The starting design is a nanobody set against a helix and neighbouring loop of an acyl carrier protein from Pseudomonadota. Structures and outcomes here are all computed rather than measured, each change being judged from a prediction of the interface. Numbering runs sequentially along each chain rather than following an antibody scheme.

Target: MNASDLDKVRGFVAGMLRDHDDHGAFSDSESLIKVGRLDSLSVVKLVTFLEGDFAVDFGEVEFDPQRLDSVNGIAAVIEEYRALH

Starting nanobody: EVQLVESGGGLVQAGGSLRLSCAASGRTFGILSAGWFRQAPGKERTFVARIIFVDGETYYADSVKGRFTISRDNAKNTVYLQMNSLKPEDTAIYYCAALVGGWGLILKWYWGQGTQVTVSS

In silico complex, binder last:
């Protein structure tokens, strides 16, 4: 994943945190959802962001939302779907 | 199991309007969001719009912002796409999609059969 795409992911995550009144710094590897910085609604918004901004078509496959717990996790999902297509 | 049925597609002249409907049935209590995707011949299916059920927040692809509006009927399991100022580029099969599940549960997308929208110049 190139630096521009990673910045888009970081920007979206930062926006969601700001919407939860969380202005704290975060690294690409930090847990966001398990530690309570983001909630289950954030998962729904994350998958919508992937659909819109990264053209991810999840199809009819089952998806484990635990994969979206960090910037690195989100990036890995994007790269996996790009490699399959 | 969720079943989705789209309706409201058809042929319309450029500049015209259509309203698509997506009726959900089955185990609908688990639907977290619903939306619309479209696929033109020979192209990949692409995101159009989505509405989040818990807070009503809406998302749109840049190509449709200001022209399309997604909405939900609270009394029915039905989601609508109001399409205004239609262009020939909007010609596609439009699919309704529902996201089912929740945190701690495996997520699954359910899809309708699609409805054809054709915009003539």
């Amino acid at each position: 994943m190139n630096a521009s795409d990673l910045d888009k992911v970081r920007g979206f995550v930062a926006g969601m945190l700001r919407d939860h009144d969380d202005h704290g710094a975060f690294s690409d590897s930090e847990s966001l959802i398990k530690v309570g910085r983001l909630d289950s609604l954030s998962v729904v918004k994350l998958v919508t962001f992937l659909e819109g901004d990264f053209a991810v078509d999840f199809g009819e496959v089952e998806f484990d939302p635990q994969r979206l717990d960090s910037v690195n996790g989100i990036a890995a999902v994007i790269e996996e779907y790009r490699a399959l297509h | 199991e969720v079943q989705l049925v789209e309706s409201g597609g058809g042929l319309v002249q450029a500049g015209g309007s259509l309203r698509l409907s997506c009726a959900a049935s089955g185990r609908t209590f688990g639907i977290l969001s619903a939306g619309w995707f479209r696929q033109a011949p020979g192209k990949e299916r692409t995101f159009v719009a989505r509405i989040i059920f818990v807070d009503g927040e809406t998302y749109y692809a840049d190509s449709v912002k200001g022209r399309f509006t997604i909405s939900r009927d609270n009394a029915k399991n039905t989601v609508y796409l109001q399409m205004n100022s239609l262009k020939p580029e909007d010609t596609a099969i439009y699919y309704c999609a529902a996201l089912v599940g929740g945190w701690g549960l495996i997520l699954k997308w359910y899809w309708g059969q699609g409805t054809q929208v054709t915009v003539s110049s």

The binder's CDR1 and CDR2 cover the target's helical face around Val44, Lys45 and Thr48, while CDR3 lies along its loop from Phe58 to Asp64. The framework joins in, with Phe37 and Phe47 against the target's Glu51 and Arg45 paired with its Asp57.

## Trial 1: R50W and D55N

Both replacements remove CDR2 charges. Arg50 rests on the target's Thr48 and forms a salt bridge with its Glu51, while Asp55 pairs with its Lys45. Where R50W and D55N are made, predicted affinity falls steeply. No reliable pose emerges, plausibly because two salt bridges go at once.

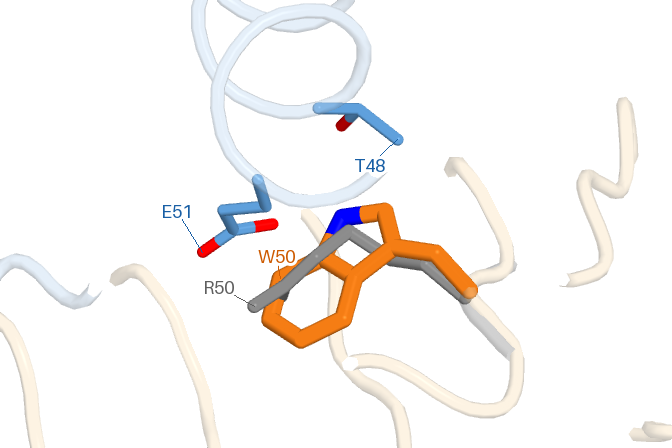
R50W laid onto the earlier pose, with the old side chain gray, the new one orange and the target's Thr48 and Glu51 blue. The close-ups each come from a single predicted structure, whose polar contacts are dashed; a bond that most other predictions lack is treated as absent in the text.

## Trial 2: L107F and K108G

In CDR3, Leu107 packs against the target's Phe63 and Pro65 and shares a backbone hydrogen bond with that Phe63. Lys108 only grazes the target's Glu60 to Glu62. If I had to sum up the prediction for this pair, it would be much worse. The model cannot place the binder confidently. Glycine may loosen the loop while removing a positive charge near acidic residues, though neither replacement is tested alone.

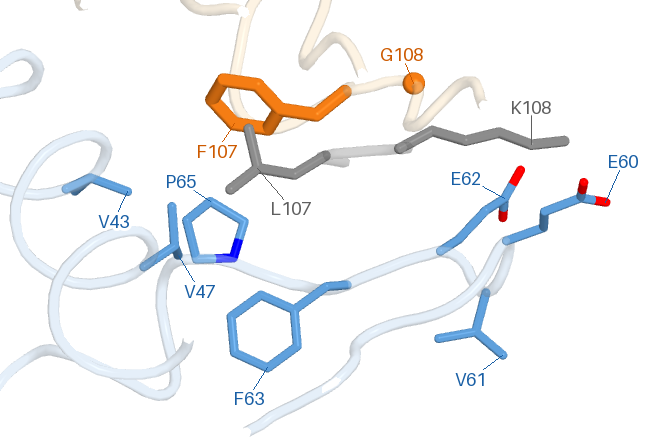
L107F and K108G laid onto the earlier pose, near the target's Val43, Val47 and Glu60 to Phe63.

## Trial 3: Y59N and L99N

The binder's Tyr59 lies on the target's Thr48, and its Leu99 brushes the target's Val44 and Val47. If we introduce Y59N and L99N, we see far looser predicted binding. The docking becomes uncertain, perhaps because small polar amides cover this methyl-rich surface poorly.

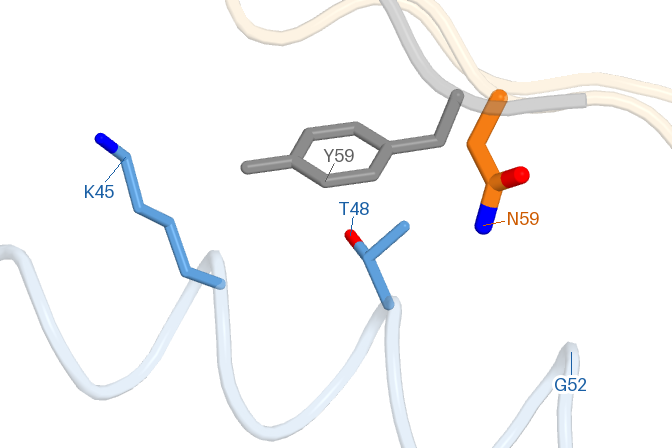
Y59N beside the target's Lys45, Thr48 and Gly52.

## Trial 4: E57T and Y59Q

The binder's Glu57 makes a second salt bridge to the target's Lys45, alongside Tyr59 on the target's Thr48. Computed binding strength for this variant seems lower than for the running best. Gln59 still reaches that threonine, but Thr57 scarcely meets the lysine. New packing by the binder's Ile52 and Trp103, on the target's Lys45 and Lys34 respectively, does not compensate. The lost charge pair is a likely cause.

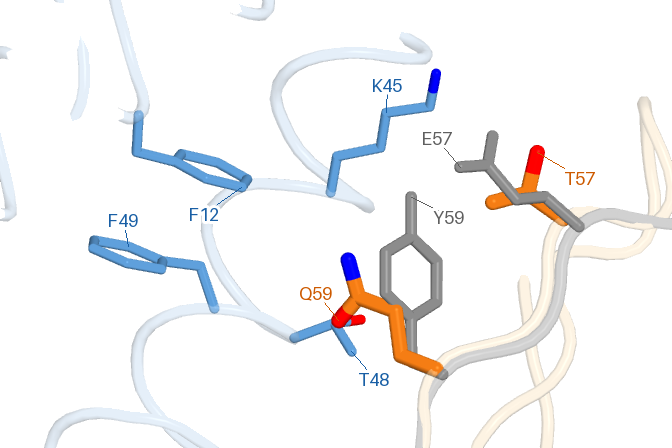
Y59Q and E57T near the target's Lys45, Thr48 and Phe49.

## Trial 5: R50T and L99F

These replacements shorten the binder's Arg50, partner of the target's Glu51, and enlarge Leu99, which lightly touches the target's Val44 and Val47. The way I see the prediction, this is a heavy loss for binding. No dependable complex results. Threonine cannot supply the salt bridge, and the phenylalanine might crowd the helix.

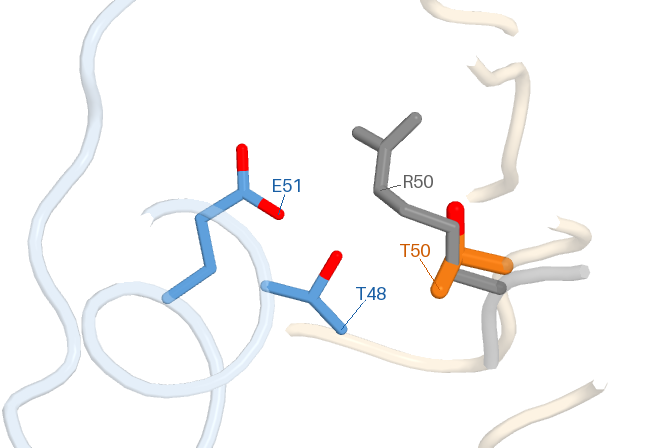
R50T by the target's Thr48 and Glu51.

## Trial 6: Y59F and L107D

The binder's Tyr59, over the target's Thr48, loses its hydroxyl, and Leu107, against the target's Phe63 and Pro65, becomes an acid. On the model's evidence, the pair probably impairs binding severely. The pose is unresolved. I suspect the aspartate, a charge on a hydrophobic patch bordered by acids, but cannot clear Y59F.

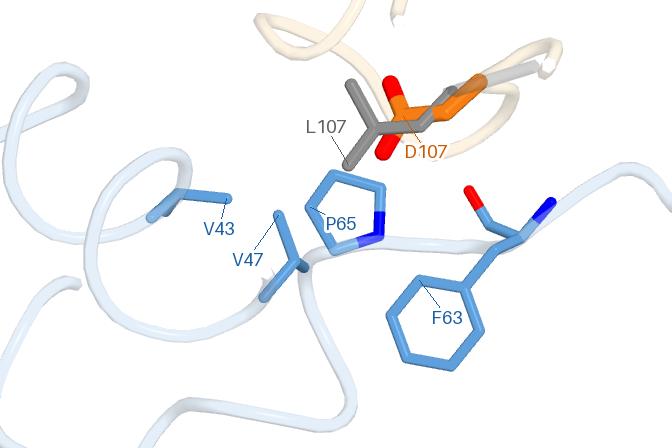
L107D laid onto the earlier pose, among the target's Val43, Val47, Phe63 and Pro65.

## Trial 7: R50F and L107Y

Aromatic rings replace the binder's Arg50, which pairs with the target's Glu51, and Leu107, which sits on its Phe63 and Pro65. With both in place, predicted affinity drops sharply. There is no trustworthy pose to inspect, but the salt bridge is necessarily gone, and the tyrosine hydroxyl may suit a nonpolar patch badly.

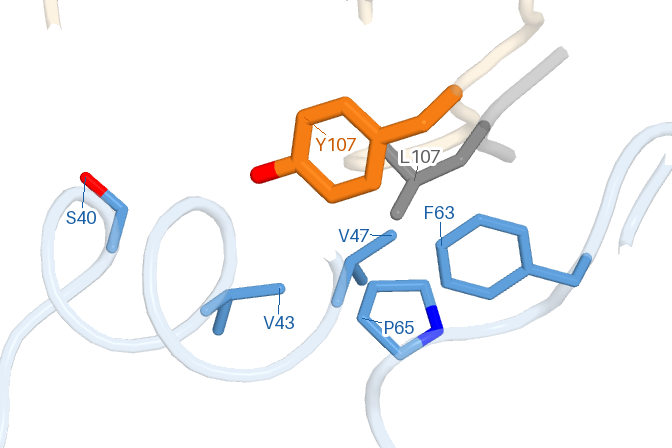
L107Y near the target's Val43, Val47, Phe63 and Pro65.

## Trial 8: I52N and Y59E

In CDR2, Ile52 covers the target's Val44 and Tyr59 covers its Thr48. Summed up briefly, the computed result for I52N with Y59E is far worse. The binder finds no convincing position. Both replacements are polar, so I infer that the helix loses useful hydrophobic cover.

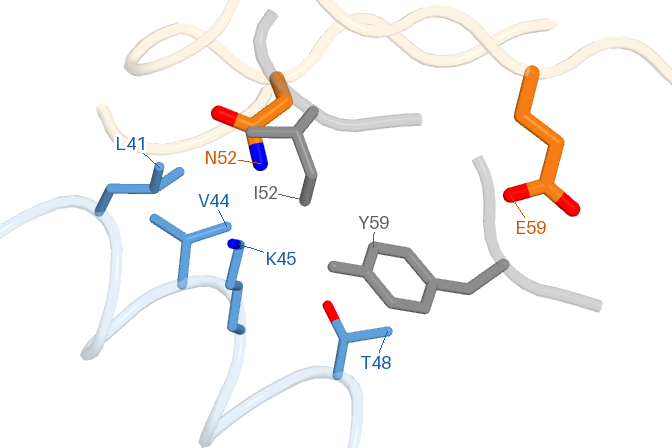
I52N and Y59E facing the target's Leu41, Val44, Lys45 and Thr48.

## Trial 9: I52L and W103Y

These are conservative replacements of the binder's Ile52, on the target's Val44, and Trp103, on its Ser40. If we introduce them, the model shows much looser binding. It offers no firm pose, and the original contacts do not explain so large an effect.

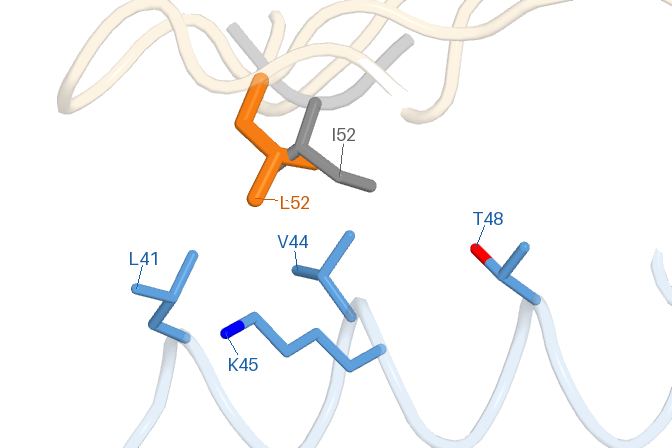
I52L beside the target's Leu41, Val44, Lys45 and Thr48.

## Trial 10: S33R and G104V

The binder's Ser33 hardly reaches the target's Val44, and its Gly104 has no consistent target contact. Predicted binding strength for this variant is far below that of the running best. Its placement is uncertain. Arginine may be too bulky here, or valine may deny CDR3 a backbone shape that glycine allows.

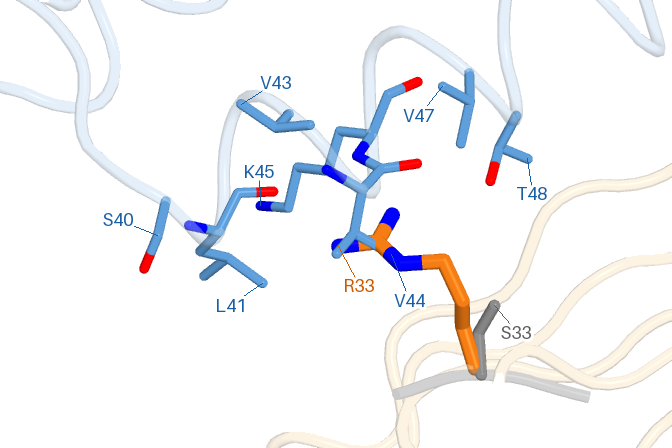
S33R laid onto the earlier pose, near the target's Val44, Val47 and Thr48.

## Trial 11: L32I and I106V

Leu32 in CDR1 touches the target's Val44, while Ile106 in CDR3 lies along its Glu62, Phe63 and Asp64. As I read the model, L32I with I106V is a major loss for binding. No credible pose remains. Shortening residue 106 could weaken its hold on the target loop, although that hardly accounts for the size of the fall.

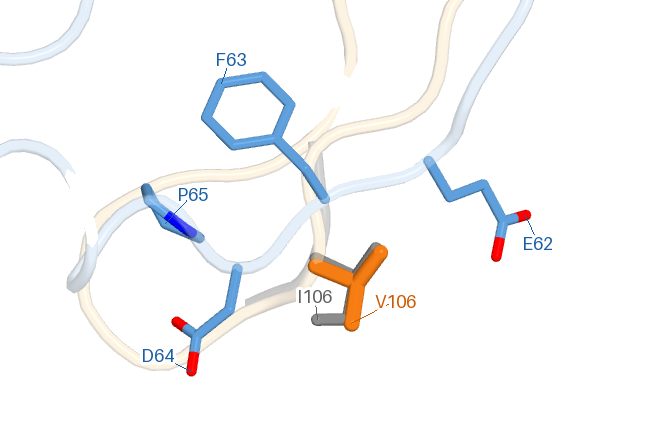
I106V alongside the target's Glu62 to Pro65.

## Trial 12: K108R and W109N

The binder's Lys108 skims the target's Glu60 to Glu62. Its Trp109 packs against the target's Val47, Phe58 and Phe63 and hydrogen-bonds to Glu51. Going by the prediction, this pair probably improves binding greatly, and it becomes the running best, with both replacements carried forward.

Arg108 now hydrogen-bonds to the backbone of the target's Glu60. Asn109 keeps the bond to the target's Glu51 while giving up the ring's packing, and the binder's Leu99 settles onto the target's Val47. Shedding bulk may let CDR3 seat better while arginine fastens it to the acidic loop, but the credit belongs to the pair.

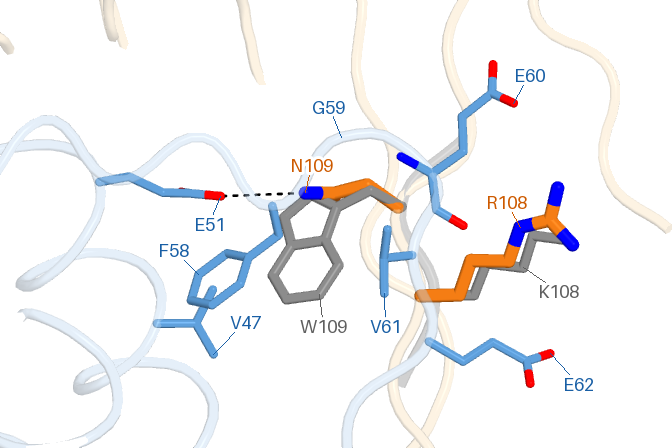
W109N and K108R with the target's Val47, Glu51 and Phe58 to Glu62.

## Trial 13: W103D and N109L

In the new running best, the binder's Trp103 spreads over the target's Ile33, Lys34, Ser40, Val43, Pro65, Gln66 and Asp69, and Asn109 bonds to its Glu51. Where W103D and N109L are made, modelled affinity plunges. Asp103 has no lasting contact, and Leu109 trades the hydrogen bond for packing on the target's Phe58. The binder's Leu99 gains the target's Val44, but that apparently cannot offset losing the broad ring and the polar link.

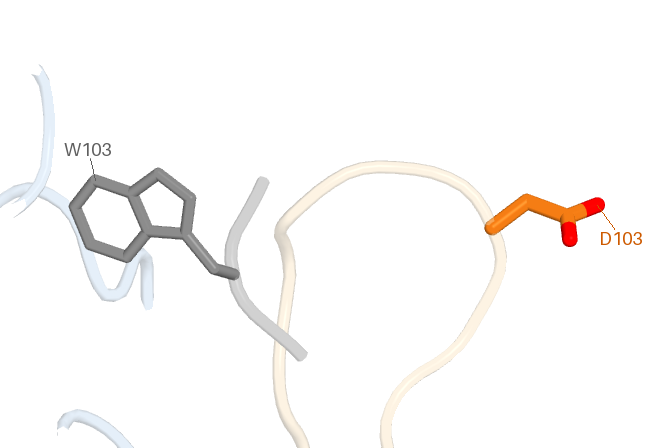
W103D with the old binder laid onto the new pose, where no target residue is close enough to be drawn.

## Trial 14: R50Y and D55V

The binder's Arg50 and Asp55 form salt bridges with the target's Glu51 and Lys45, respectively. In a word or two, the forecast for replacing them is much worse. No secure pose is found, suggesting that the reworked CDR3 cannot make up for both charge pairs.

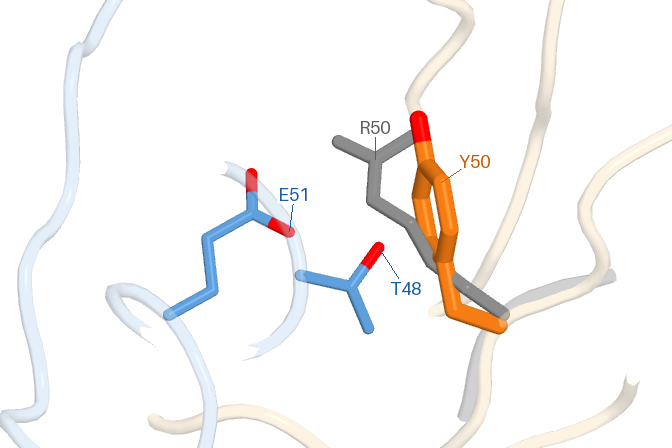
R50Y laid onto the earlier pose, by the target's Thr48 and Glu51.

## Trial 15: R50S and W103S

Serines replace the binder's Arg50, on the target's Thr48 and Glu51, and Trp103, on the patch around its Ser40 and Pro65. If we introduce both, we should expect far weaker binding. The complex is left undefined. Large, small and aromatic replacements of Arg50 have all fared badly, which points to its salt bridge, though each came with another change.

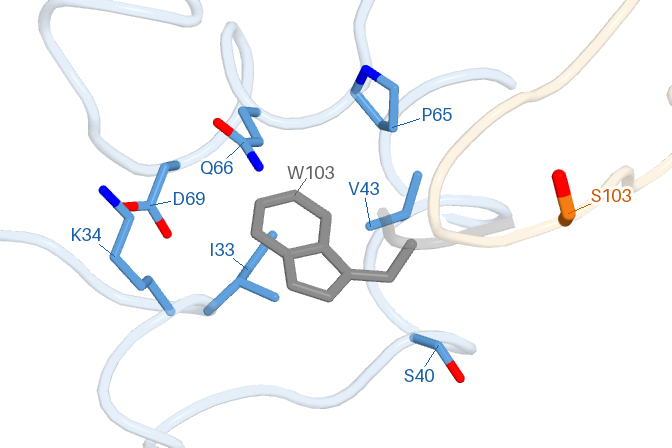
W103S laid onto the earlier pose, near the target's Ile33, Lys34, Ser40, Val43 and Pro65.

## Trial 16: I106L and L107F

The binder's Ile106 lines the target's Glu62 to Asp64, and Leu107 meets its Phe63 and Pro65. Predicted binding strength for this variant is higher than for the running best, so both replacements are carried forward.

Leu106 keeps the same partners. Phe107 preserves the backbone bond to the target's Phe63 and packs on its Val43, Val44, Val47 and Pro65, while the binder's Trp103 withdraws from the target's Ile33, Ser40 and Val43. The ring plausibly fills this hydrophobic patch more fully, though Leu106 may contribute. L107F also appeared in trial 2, beside Gly108 and Trp109, so its value may depend on its neighbours.

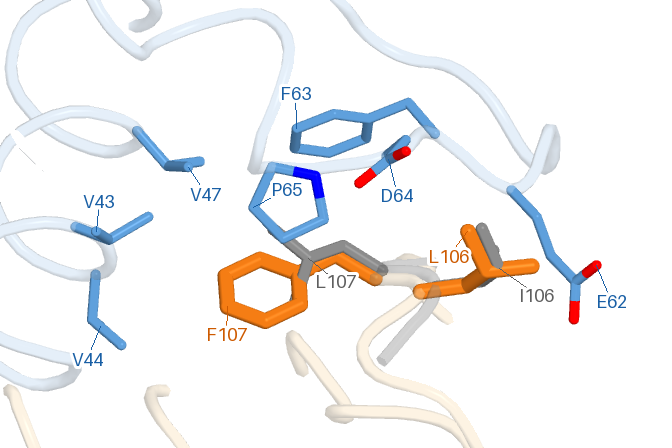
L107F and I106L against the target's Val43, Val44, Val47 and Glu62 to Pro65.

## Trial 17: L32D and F107L

The binder's Leu32 touches the target's Val44, and Phe107 spans its Val43, Val44, Val47 and Pro65. The way I see it, this pair is predicted to be roughly a non-event for binding, and neither replacement is kept. Asp32 still meets the target's Val44. Leu107 retains the target's Val43, Pro65 and backbone bond, while the binder's Trp103 picks up the target's Ile33, Lys34 and Ser40. That exchange may compensate, and it cautions against crediting Phe107 alone for the previous gain.

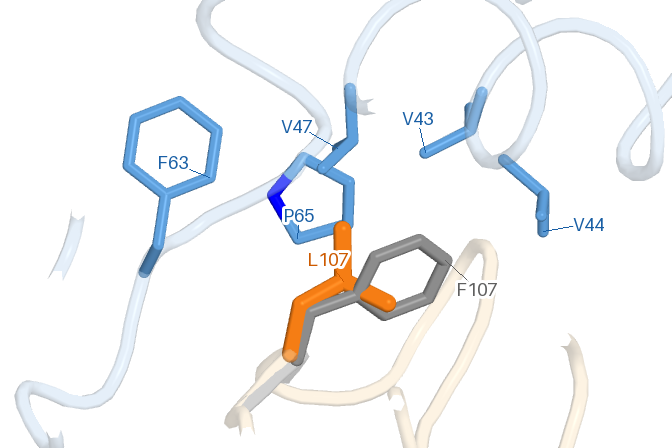
F107L among the target's Val43, Val44, Val47, Phe63 and Pro65.

## The final design and what the target wants

The overall best is the trial 16 design, carrying I106L, L107F, K108R and W109N. Its interface is confidently modelled, and it is predicted to bind far better than the start.

Final nanobody: EVQLVESGGGLVQAGGSLRLSCAASGRTFGILSAGWFRQAPGKERTFVARIIFVDGETYYADSVKGRFTISRDNAKNTVYLQMNSLKPEDTAIYYCAALVGGWGLLFRNYWGQGTQVTVSS

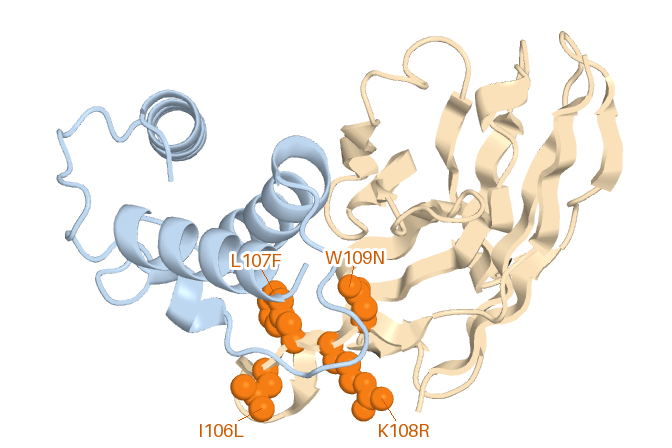
The final complex, with the target pale blue, the binder pale orange and side chains that differ from the start as orange spheres.

On the target's helix, the predictions favor complementary charges around a nonpolar centre. That means binder Arg50 for the target's Glu51, acids at 55 and 57 for its Lys45, and Ile52 and Tyr59 over its Val44 and Thr48. The framework contacts from Phe37, Arg45, Phe47 and Trp111 persist, though none was tested.

In CDR3, they favor leucine at 106 and phenylalanine or leucine at 107, whose backbone bonds to the target's Phe63. They also favor arginine at 108 for the backbone of the target's Glu60, and a compact hydrogen-bond donor at 109 for its Glu51. Leu99 and Trp103 are best retained, although the tryptophan's contacts shift, while position 32 appears able to accept an acid.

The predictions disfavor removing the CDR2 salt bridges, putting a charge at 107, making 52 and 59 polar, and adding bulk at 33 and 104 together. Since every trial changes two residues, these preferences are inferred from pairs.